Antibody substitutions at the surface of ClpS

The surface covered by this antibody Fv lay on ClpS, the ATP-dependent Clp protease adapter protein from Paracoccaceae. It consisted of loops and neighbouring helices, with aromatic side chains set among charged ones. All structures and binding effects described here were computed, and none was measured.

Target sequence: MSEKVVLLPKTATRSAPARPALHRVLLVNDDFTPRDFVVTVLGAVFRMGPERARGVMLTAHRRGCCVVAVFTREVAETKAGQATAMGTRAGYPLRFTTEPEC

Starting antibody: VH: EVKLQESGPGLVAPSQSLSITCTVSGFSLSSSIFNWVRQPPGKGLEWLGMIYALGSTKYNSALKSRLSISKDNSKSQVFLKMNSLQTDDTARYYCARIEFVDPSTIEFYWGQGTSVTVSS VL: DIELTQSPASLAVSLGQRATISCRASKSNPSKTNTYLFWYQQKPGQPPKLLIYLVSKRSSGVPDRFWGSGSGTDFTLNIHPVEEEDAATYYCQHLLDGVFTFGAGTKLEIK

Predicted starting complex, target first:
């Protein structure tokens, strides 16, 4: 007879399953950061191919911002912070933000 | 203390080239954007161009064919070169540093400028 | 690409009164972007000094009697109350599409 660990609270099993909160990462346009640097950051942090990265960059230029990717909240915040930090380290006002997907 | 000091030739003959050096102390070039701006005597400010921290450049479109901006991080120097000078290129030439503390916090630093006269 | 029209070209204001300087851009920024609009003060024999950035943010050490406002294509610099030391030329500057543009300047005199 094996001992079963019953550490899960009954309230957790009886409540409606929560979907993981998803957050979108947005590239915010600015007129200082060079276009090719934006493309480099999108490739490095978000693993974006060069054609898609250019499309995202141009959309952000045209519309003021563009959705880059969707992750769980913690991952989205980490990725946005990493990308923004690359800009700051290079002396640019490059900004990535997060917001809830829904 | 942050300092920017321009140095240039003072007097230049028409059709010759201008070279101005901005020597920087008190911070690293590798994290700053530098601008060149000129001001003819008694007139307003004119932006010439800029160099980004990683070395890419942008220029005033009316002057782009005559301008070159570069830097040497190891010497803490930013350079302006302008070809084919004419008398209306007579001006005080400034270098100016832009620093983004964060994406919405900006600091500016200006040199005192150096006077350049284009005359035969 | 972008033209900035400053008005008036000069003005004279009594001590303690308000000075208002206008800067109009020929083209507006896309929505949801920062507007890189700057105001500078320049006194004779000195380099320009940044007063305002991002339309309305005061640079470090700038007194709160200077403030900027505006949106779209229309921007203003206000000085109230005007003091003796405010006699200078004021320039707006805009960054759009990777190009900086200066306005022609406004000379402020104190009566």
């Amino acid at each position: 007879m094996s001992e079963k660990v019953v550490l899960l609270p009954k309230t957790a099993t009886r409540s409606a399953p929560a979907r993981p909160a998803l957050h979108r990462v947005l590239l915010v346009n600015d007129d200082f950061t060079p276009r090719d640097f934006v493309v480099t950051v999108l490739g490095a942090v978000f693993r974006m191919g060069p054609e898609r990265a250019r499309g995202v960059m141009l959309t952000a230029h045209r519309r003021g911002c563009c959705v880059v990717a969707v992750f769980t909240r913690e991952v989205a915040e980490t990725k946005a912070g990493q990308a923004t930090a690359m800009g700051t380290r290079a002396g640019y006002p490059l900004r990535f933000t997060t917001e809830p997907e829904c | 203390e942050v300092k920017l000091q321009e140095s240039g030739p003072g007097l230049v003959a028409p059709s010759q080239s201008l070279s101005i050096t901005c020597t920087v102390s008190g911070f690293s070039l590798s994290s700053s954007i530098f601008n060149w701006v000129r001001q003819p005597p008694g007139k307003g400010l004119e932006w010439l161009g800029m160099i980004y921290a990683l070395g890419s450049t942008k220029y005033n479109s009316a002057l782009k064919s005559r301008l070159s901006i570069s830097k040497d991080n190891s010497k803490s120097q930013v350079f302006l070169k302008m070809n084919s000078l004419q008398t209306d290129d007579t001006a005080r030439y400034y270098c100016a540093r832009i620093e983004f503390v964060d994406p919405s916090t900006i600091e500016f630093y200006w040199g005192q400028g150096t006077s350049v006269t284009v005359s035969s | 690409d972008i033209e900035l029209t400053q008005s008036p070209a000069s003005l004279a204001v009594s001590l303690g009164q308000r000075a208002t300087i206008s800067c109009r851009a020929s083209k507006s920024n896309p929505s949801k972007t920062n507007t890189y609009l700057f105001w500078y003060q320049q006194k004779p024999g000195q380099p320009p000094k940044l007063l305002i950035y991002l339309v309305s943010k005061r640079s470090s050490g700038v007194p709160d009697r200077f403030w900027g406002s505006g949106s779209g294509t229309d921007f203003t610099l206000n000085i109230h109350p005007v003091e003796e030391e405010d006699a200078a030329t004021y320039y707006c500057q805009h960054l759009l599409d990777g190009v900086f543009t200066f306005g022609a300047g406004t000379k402020l005199e104190i009566k």

Antibody residues carry a VH or VL label and are numbered sequentially along each chain; unlabelled residues belong to ClpS. At the start, Phe32 was surrounded by VH Tyr52, VH Ile98, VH Phe100, VL Tyr36, VL Leu95 and VL Phe100. VH also covered Ala90, Tyr92 and Pro93, while VL reached Asn29 through Asp31. Each variant was compared with the parent, the best design up to that point.

VL T33N scored about level with the parent and was not kept. Threonine had rested against Asn29 and Gly64, whereas asparagine met Val28 and hydrogen-bonded to the Gly64 backbone. VL Asp97 gained a salt bridge to Arg35, but VL Tyr36 lost contact with Phe32, so gains and losses may have cancelled.

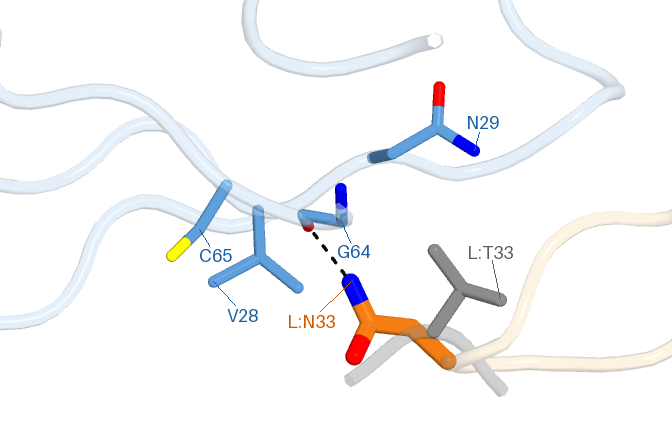
VL T33N beside Val28, Asn29 and Gly64, with the old side chain gray, the new one orange and target residues blue. Dashes in these pictures mark polar contacts in a single prediction; the text follows the consensus of the predictions, so the two can differ.

VH A53L + VH F100R came out behind in the prediction and was dropped. The alanine had touched Ala90, and the phenylalanine had lain against Phe32, Tyr92 and Pro93. The variant could not be placed reliably. Arginine plausibly suited that nonpolar patch poorly, but the bulkier leucine could also have been responsible.

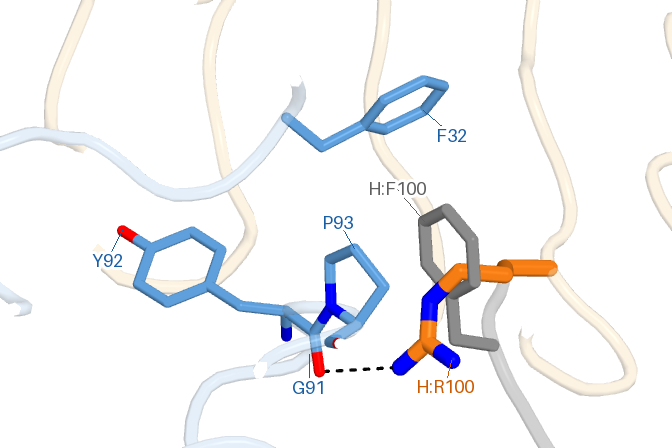
VH F100R with Phe32, Tyr92 and Pro93.

VL S31N left predicted binding essentially unchanged, and the parent stayed. Serine had grazed Arg63 and Gly64; asparagine also approached Asn29, Asp31 and Arg62, just as lightly. New contacts elsewhere, VH Ile33 with Tyr92 and VL Gly98 with the Asp31 backbone, brought no evident benefit.

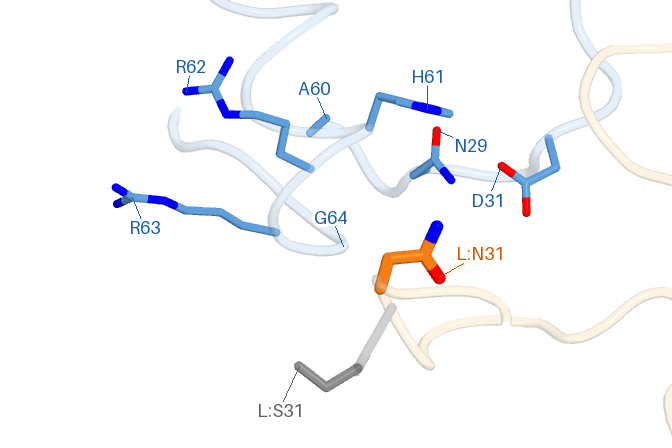
VL S31N near Asn29, Asp31, Arg63 and Gly64.

VL K32R was superior by the score and became the parent. Lysine had only skimmed the region around Gly64, while arginine lay against Cys65 and formed a salt bridge with Glu99. VH Ala53 and the VH Leu54 backbone also picked up Tyr92. Arginine's broad charged group pairs well with carboxylates, although the contacts alone did not establish the cause.

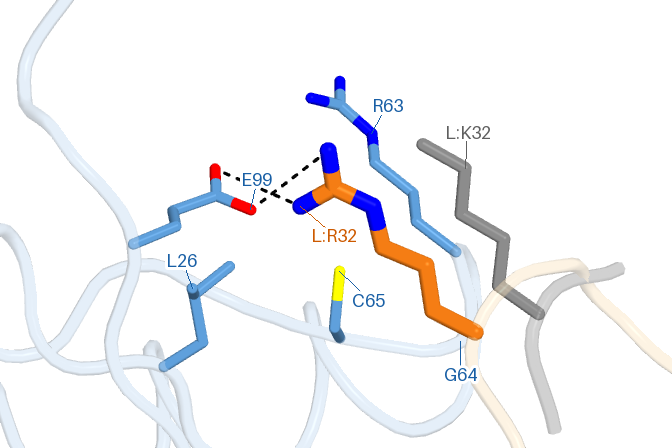
VL K32R with Arg63, Cys65 and Glu99.

With VH P103A + VL Y36N, predicted binding was weaker, and the pair was discarded. Proline had contacted Pro93 and Arg95, and tyrosine had covered Asp30 and Phe32. No dependable model of the new complex emerged. Removing both rings probably cost packing surface, but their separate effects were unknown.

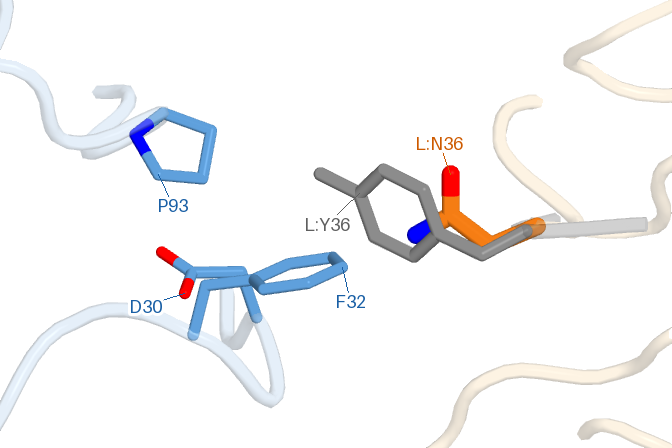
VL Y36N, laid onto the earlier design's pose, near Asp30, Phe32 and Pro93.

VH V101L made no real difference to the score and was set aside. Both side chains merely brushed Thr88, so the extra carbon apparently found little to bury. VH Leu54 lost its packing against Tyr92 without a clear penalty.

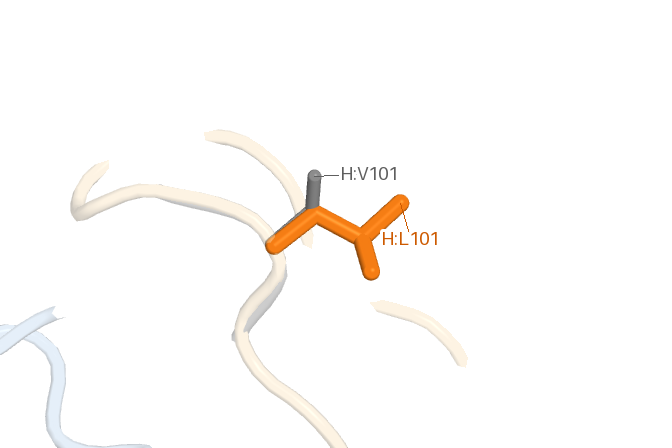
VH V101L, with no target residue close enough to be drawn.

VL Y36H roughly tied with the parent in the prediction, so tyrosine stayed. Histidine exchanged Asp30 for Asp31 but still met Phe32, suggesting that a smaller aromatic ring could serve. Elsewhere, gains that included a VL Asp97 salt bridge to Arg35 came with losses at Tyr92 and Cys65.

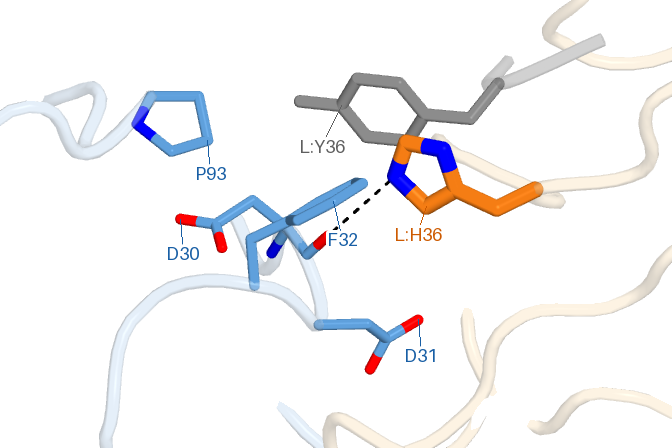
VL Y36H beside Asp30, Asp31 and Phe32.

VL R32N was neither superior nor inferior by the score, and arginine was retained. Asparagine gave up the Cys65 contact and the Glu99 salt bridge, only grazing Arg63 and Gly64. The bridge therefore seemed dispensable, which weakened it as an explanation for arginine's advantage over lysine.

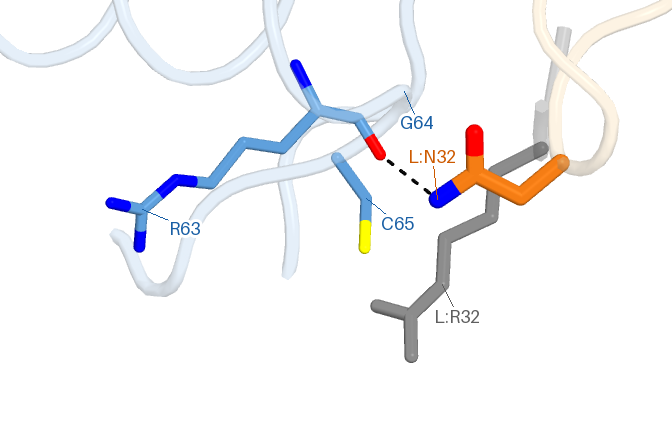
VL R32N near Arg63, Gly64 and Cys65, with the old binder laid onto the new pose.

After VL G98A, predicted binding was much the same, and the parent stood. Glycine and alanine each made only glancing contact with Asp31. There appeared to be room for a methyl group but little for it to do.

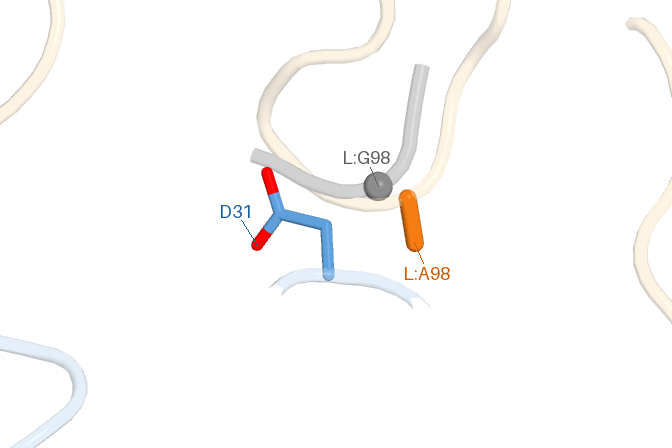
VL G98A next to Asp31.

VH A53G came out ahead in the prediction and was carried forward. Alanine had pressed against Tyr92, which glycine scarcely reached, so the contacts did not explain the gain. Glycine may have eased crowding or allowed a more favorable backbone shape.

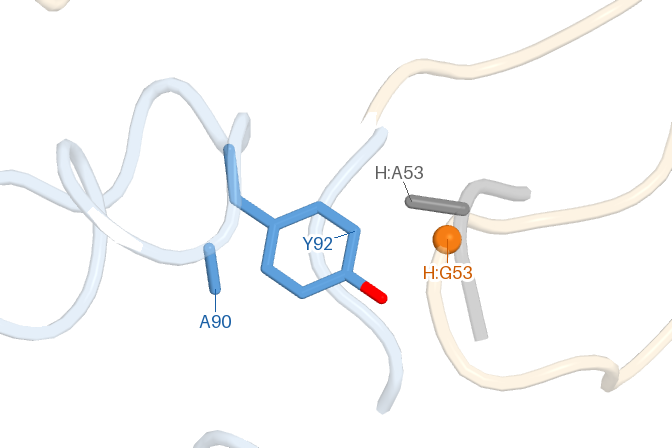
VH A53G beside Ala90 and Tyr92.

VL Y36R + VL L95Q fell far behind in the prediction and was rejected. Both original residues had bordered Phe32, with tyrosine also touching Asp30 and leucine Asp31. The variant's placement was too uncertain to assign contacts. Flexible polar side chains probably made a poor enclosure for the phenyl ring, though neither substitution could be blamed alone.

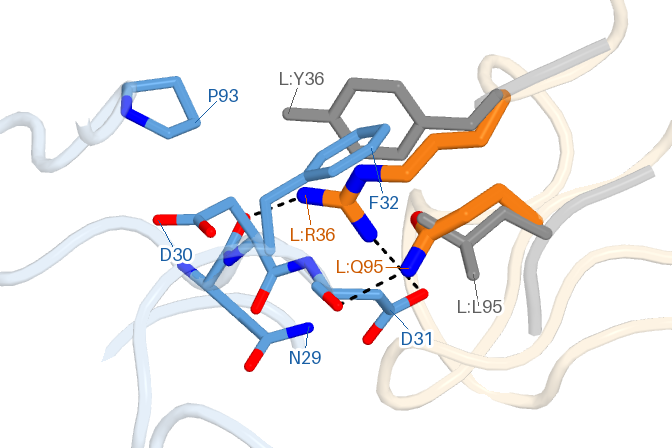
VL Y36R + VL L95Q with Asp30, Asp31 and Phe32.

VH G53E was inferior by the score, so glycine remained. It had sat just within reach of Tyr92, and the glutamate variant yielded no trustworthy arrangement. Together with glycine's advantage over alanine, this suggested little room for a side chain, a reading also consistent with the earlier leucine-containing pair.

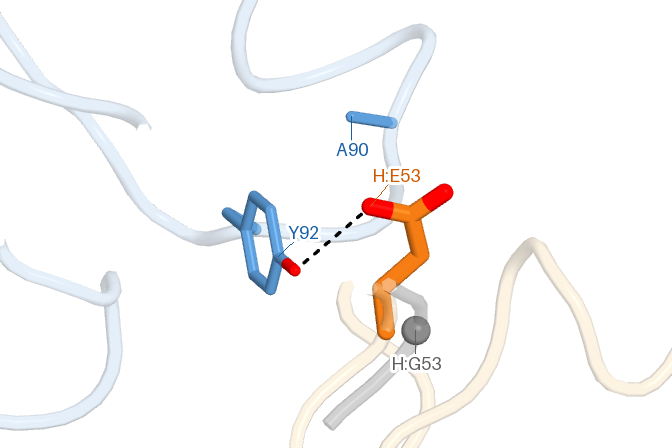
VH G53E near Ala90 and Tyr92.

With VH Y52D + VL L95A, predicted binding was far stronger, and this variant became the parent. The tyrosine had contacted Phe32, Pro34 and Tyr92 and hydrogen-bonded to the Phe32 backbone. Aspartate instead lay against Ala90 and Tyr92, forming a hydrogen bond with the latter. The alanine kept leucine's contact with Phe32 but released Asp31.

The antibody also shifted on the target. VH Ile33 gained Gly91, VH Met50 gained Tyr92, and the VH Gly53 backbone bonded to that of Ala90. VL Tyr36 left Asp30, and earlier hydrogen bonds from VH Leu54 to Tyr92 and VL Asp97 to Asp31 were lost. The smaller side chains may have let the antibody settle into a better fit, but the credit belonged to the pair.

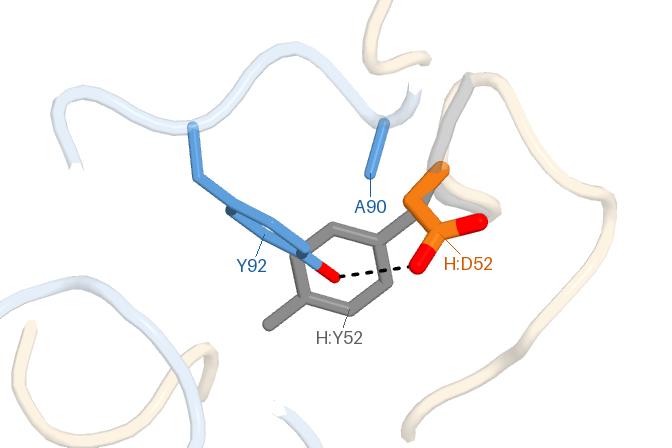
VH Y52D with Ala90 and Tyr92, the old binder laid onto the new pose.

VH S31G scored about the same as the parent and was not adopted. Serine had touched Arg89 and shared a backbone hydrogen bond with it, whereas glycine only skirted Thr88, Arg89 and Gly91. That attachment apparently contributed little.

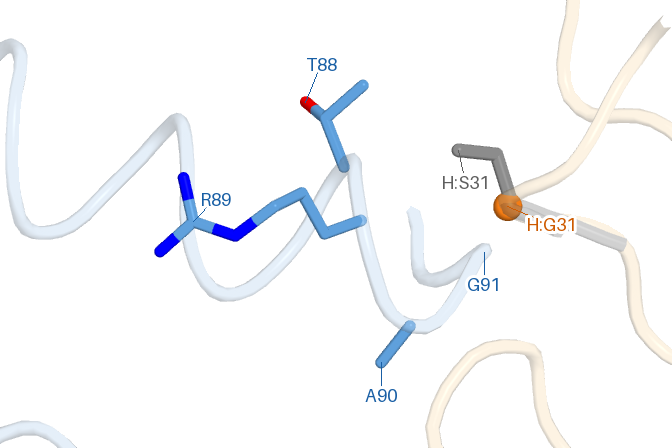
VH S31G beside Thr88, Arg89 and Gly91.

VH S32V + VL T33E came out even in the prediction, leaving the parent in place. Valine, like serine, made only marginal contact near Ala90. Glutamate stayed against Asn29 but lacked threonine's hydrogen bond to it. VH Ile98 lost Phe32 and VL Ser31 lost His61, and the contacts did not reveal why these losses were tolerated.

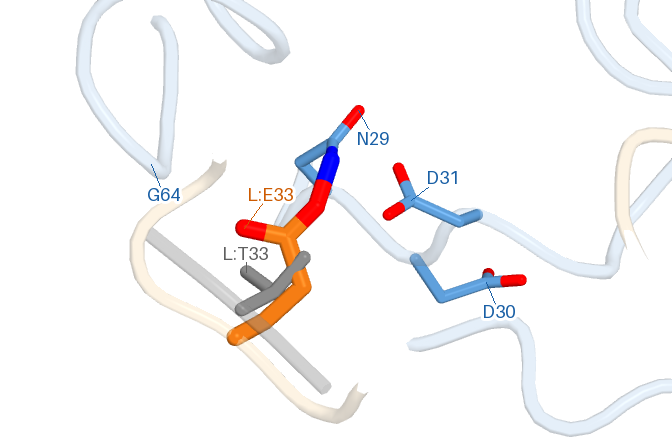
VL T33E near Asn29, Asp30, Asp31 and Gly64.

VH I98L did not appreciably alter predicted binding and was not kept. Both isomers sat against Phe32, suggesting that the branching of this nonpolar side chain mattered little.

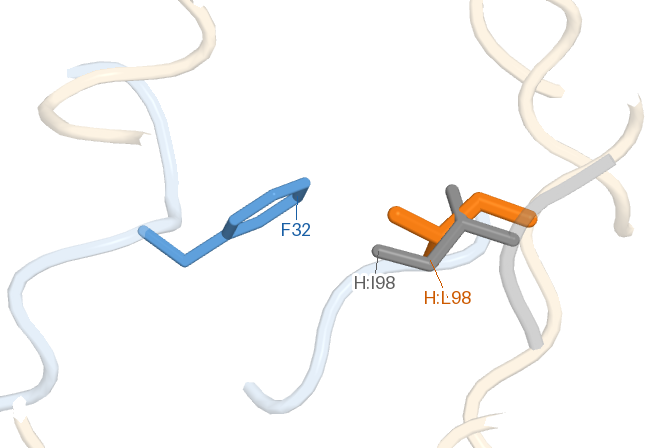
VH I98L next to Phe32.

VL D97G was on a par with the parent by the score, and aspartate stayed. Glycine lost the packing and hydrogen bond at Arg35 but preserved the backbone hydrogen bonds to Asp31 and Phe32. The main chain probably did the useful work here.

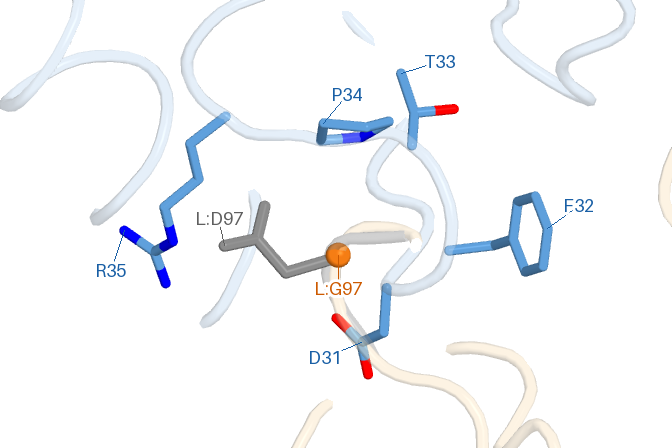
VL D97G with Asp31, Phe32 and Arg35.

The best design overall was VH Y52D + VH A53G + VL K32R + VL L95A. Its predicted binding was far stronger than that of the starting antibody, and its interface was modelled with confidence.

Final antibody: VH: EVKLQESGPGLVAPSQSLSITCTVSGFSLSSSIFNWVRQPPGKGLEWLGMIDGLGSTKYNSALKSRLSISKDNSKSQVFLKMNSLQTDDTARYYCARIEFVDPSTIEFYWGQGTSVTVSS VL: DIELTQSPASLAVSLGQRATISCRASKSNPSRTNTYLFWYQQKPGQPPKLLIYLVSKRSSGVPDRFWGSGSGTDFTLNIHPVEEEDAATYYCQHALDGVFTFGAGTKLEIK

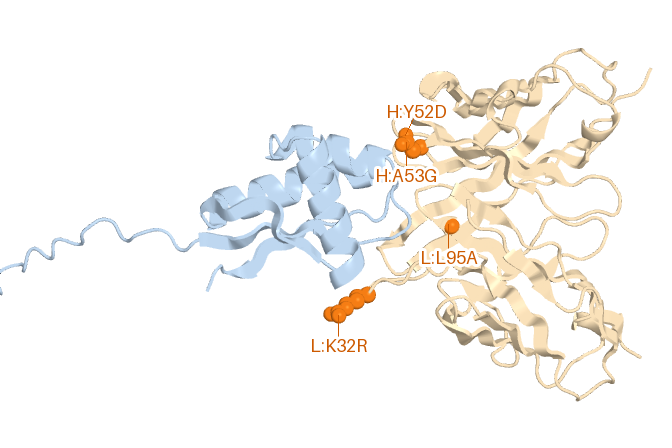
The whole final complex, with the target pale blue, the binder pale orange and side chains that differ from the start as orange spheres.

The predictions favored a largely nonpolar enclosure for Phe32, supplied by VH Ile33, VH Ile98, VH Phe100, VL Tyr36, VL Ala95 and VL Phe100. Leucine was tolerated at VH 98, as was histidine at VL 36 before the antibody shifted. Backbone hydrogen bonds from VL 97 and VL 98 held the same target loop.

Against Ala90 and Tyr92, the predictions preferred compact residues: glycine at VH 53 and a hydrogen-bonding aspartate at VH 52, the latter tested only together with alanine at VL 95. Arginine was preferred to lysine at VL 32, though asparagine did about as well, and most other substitutions around the rim changed little. The predictions argued against a large or charged side chain at VH 53 and, on the evidence of paired substitutions only, against replacing the rings and nonpolar groups around Phe32 with arginine, asparagine or glutamine.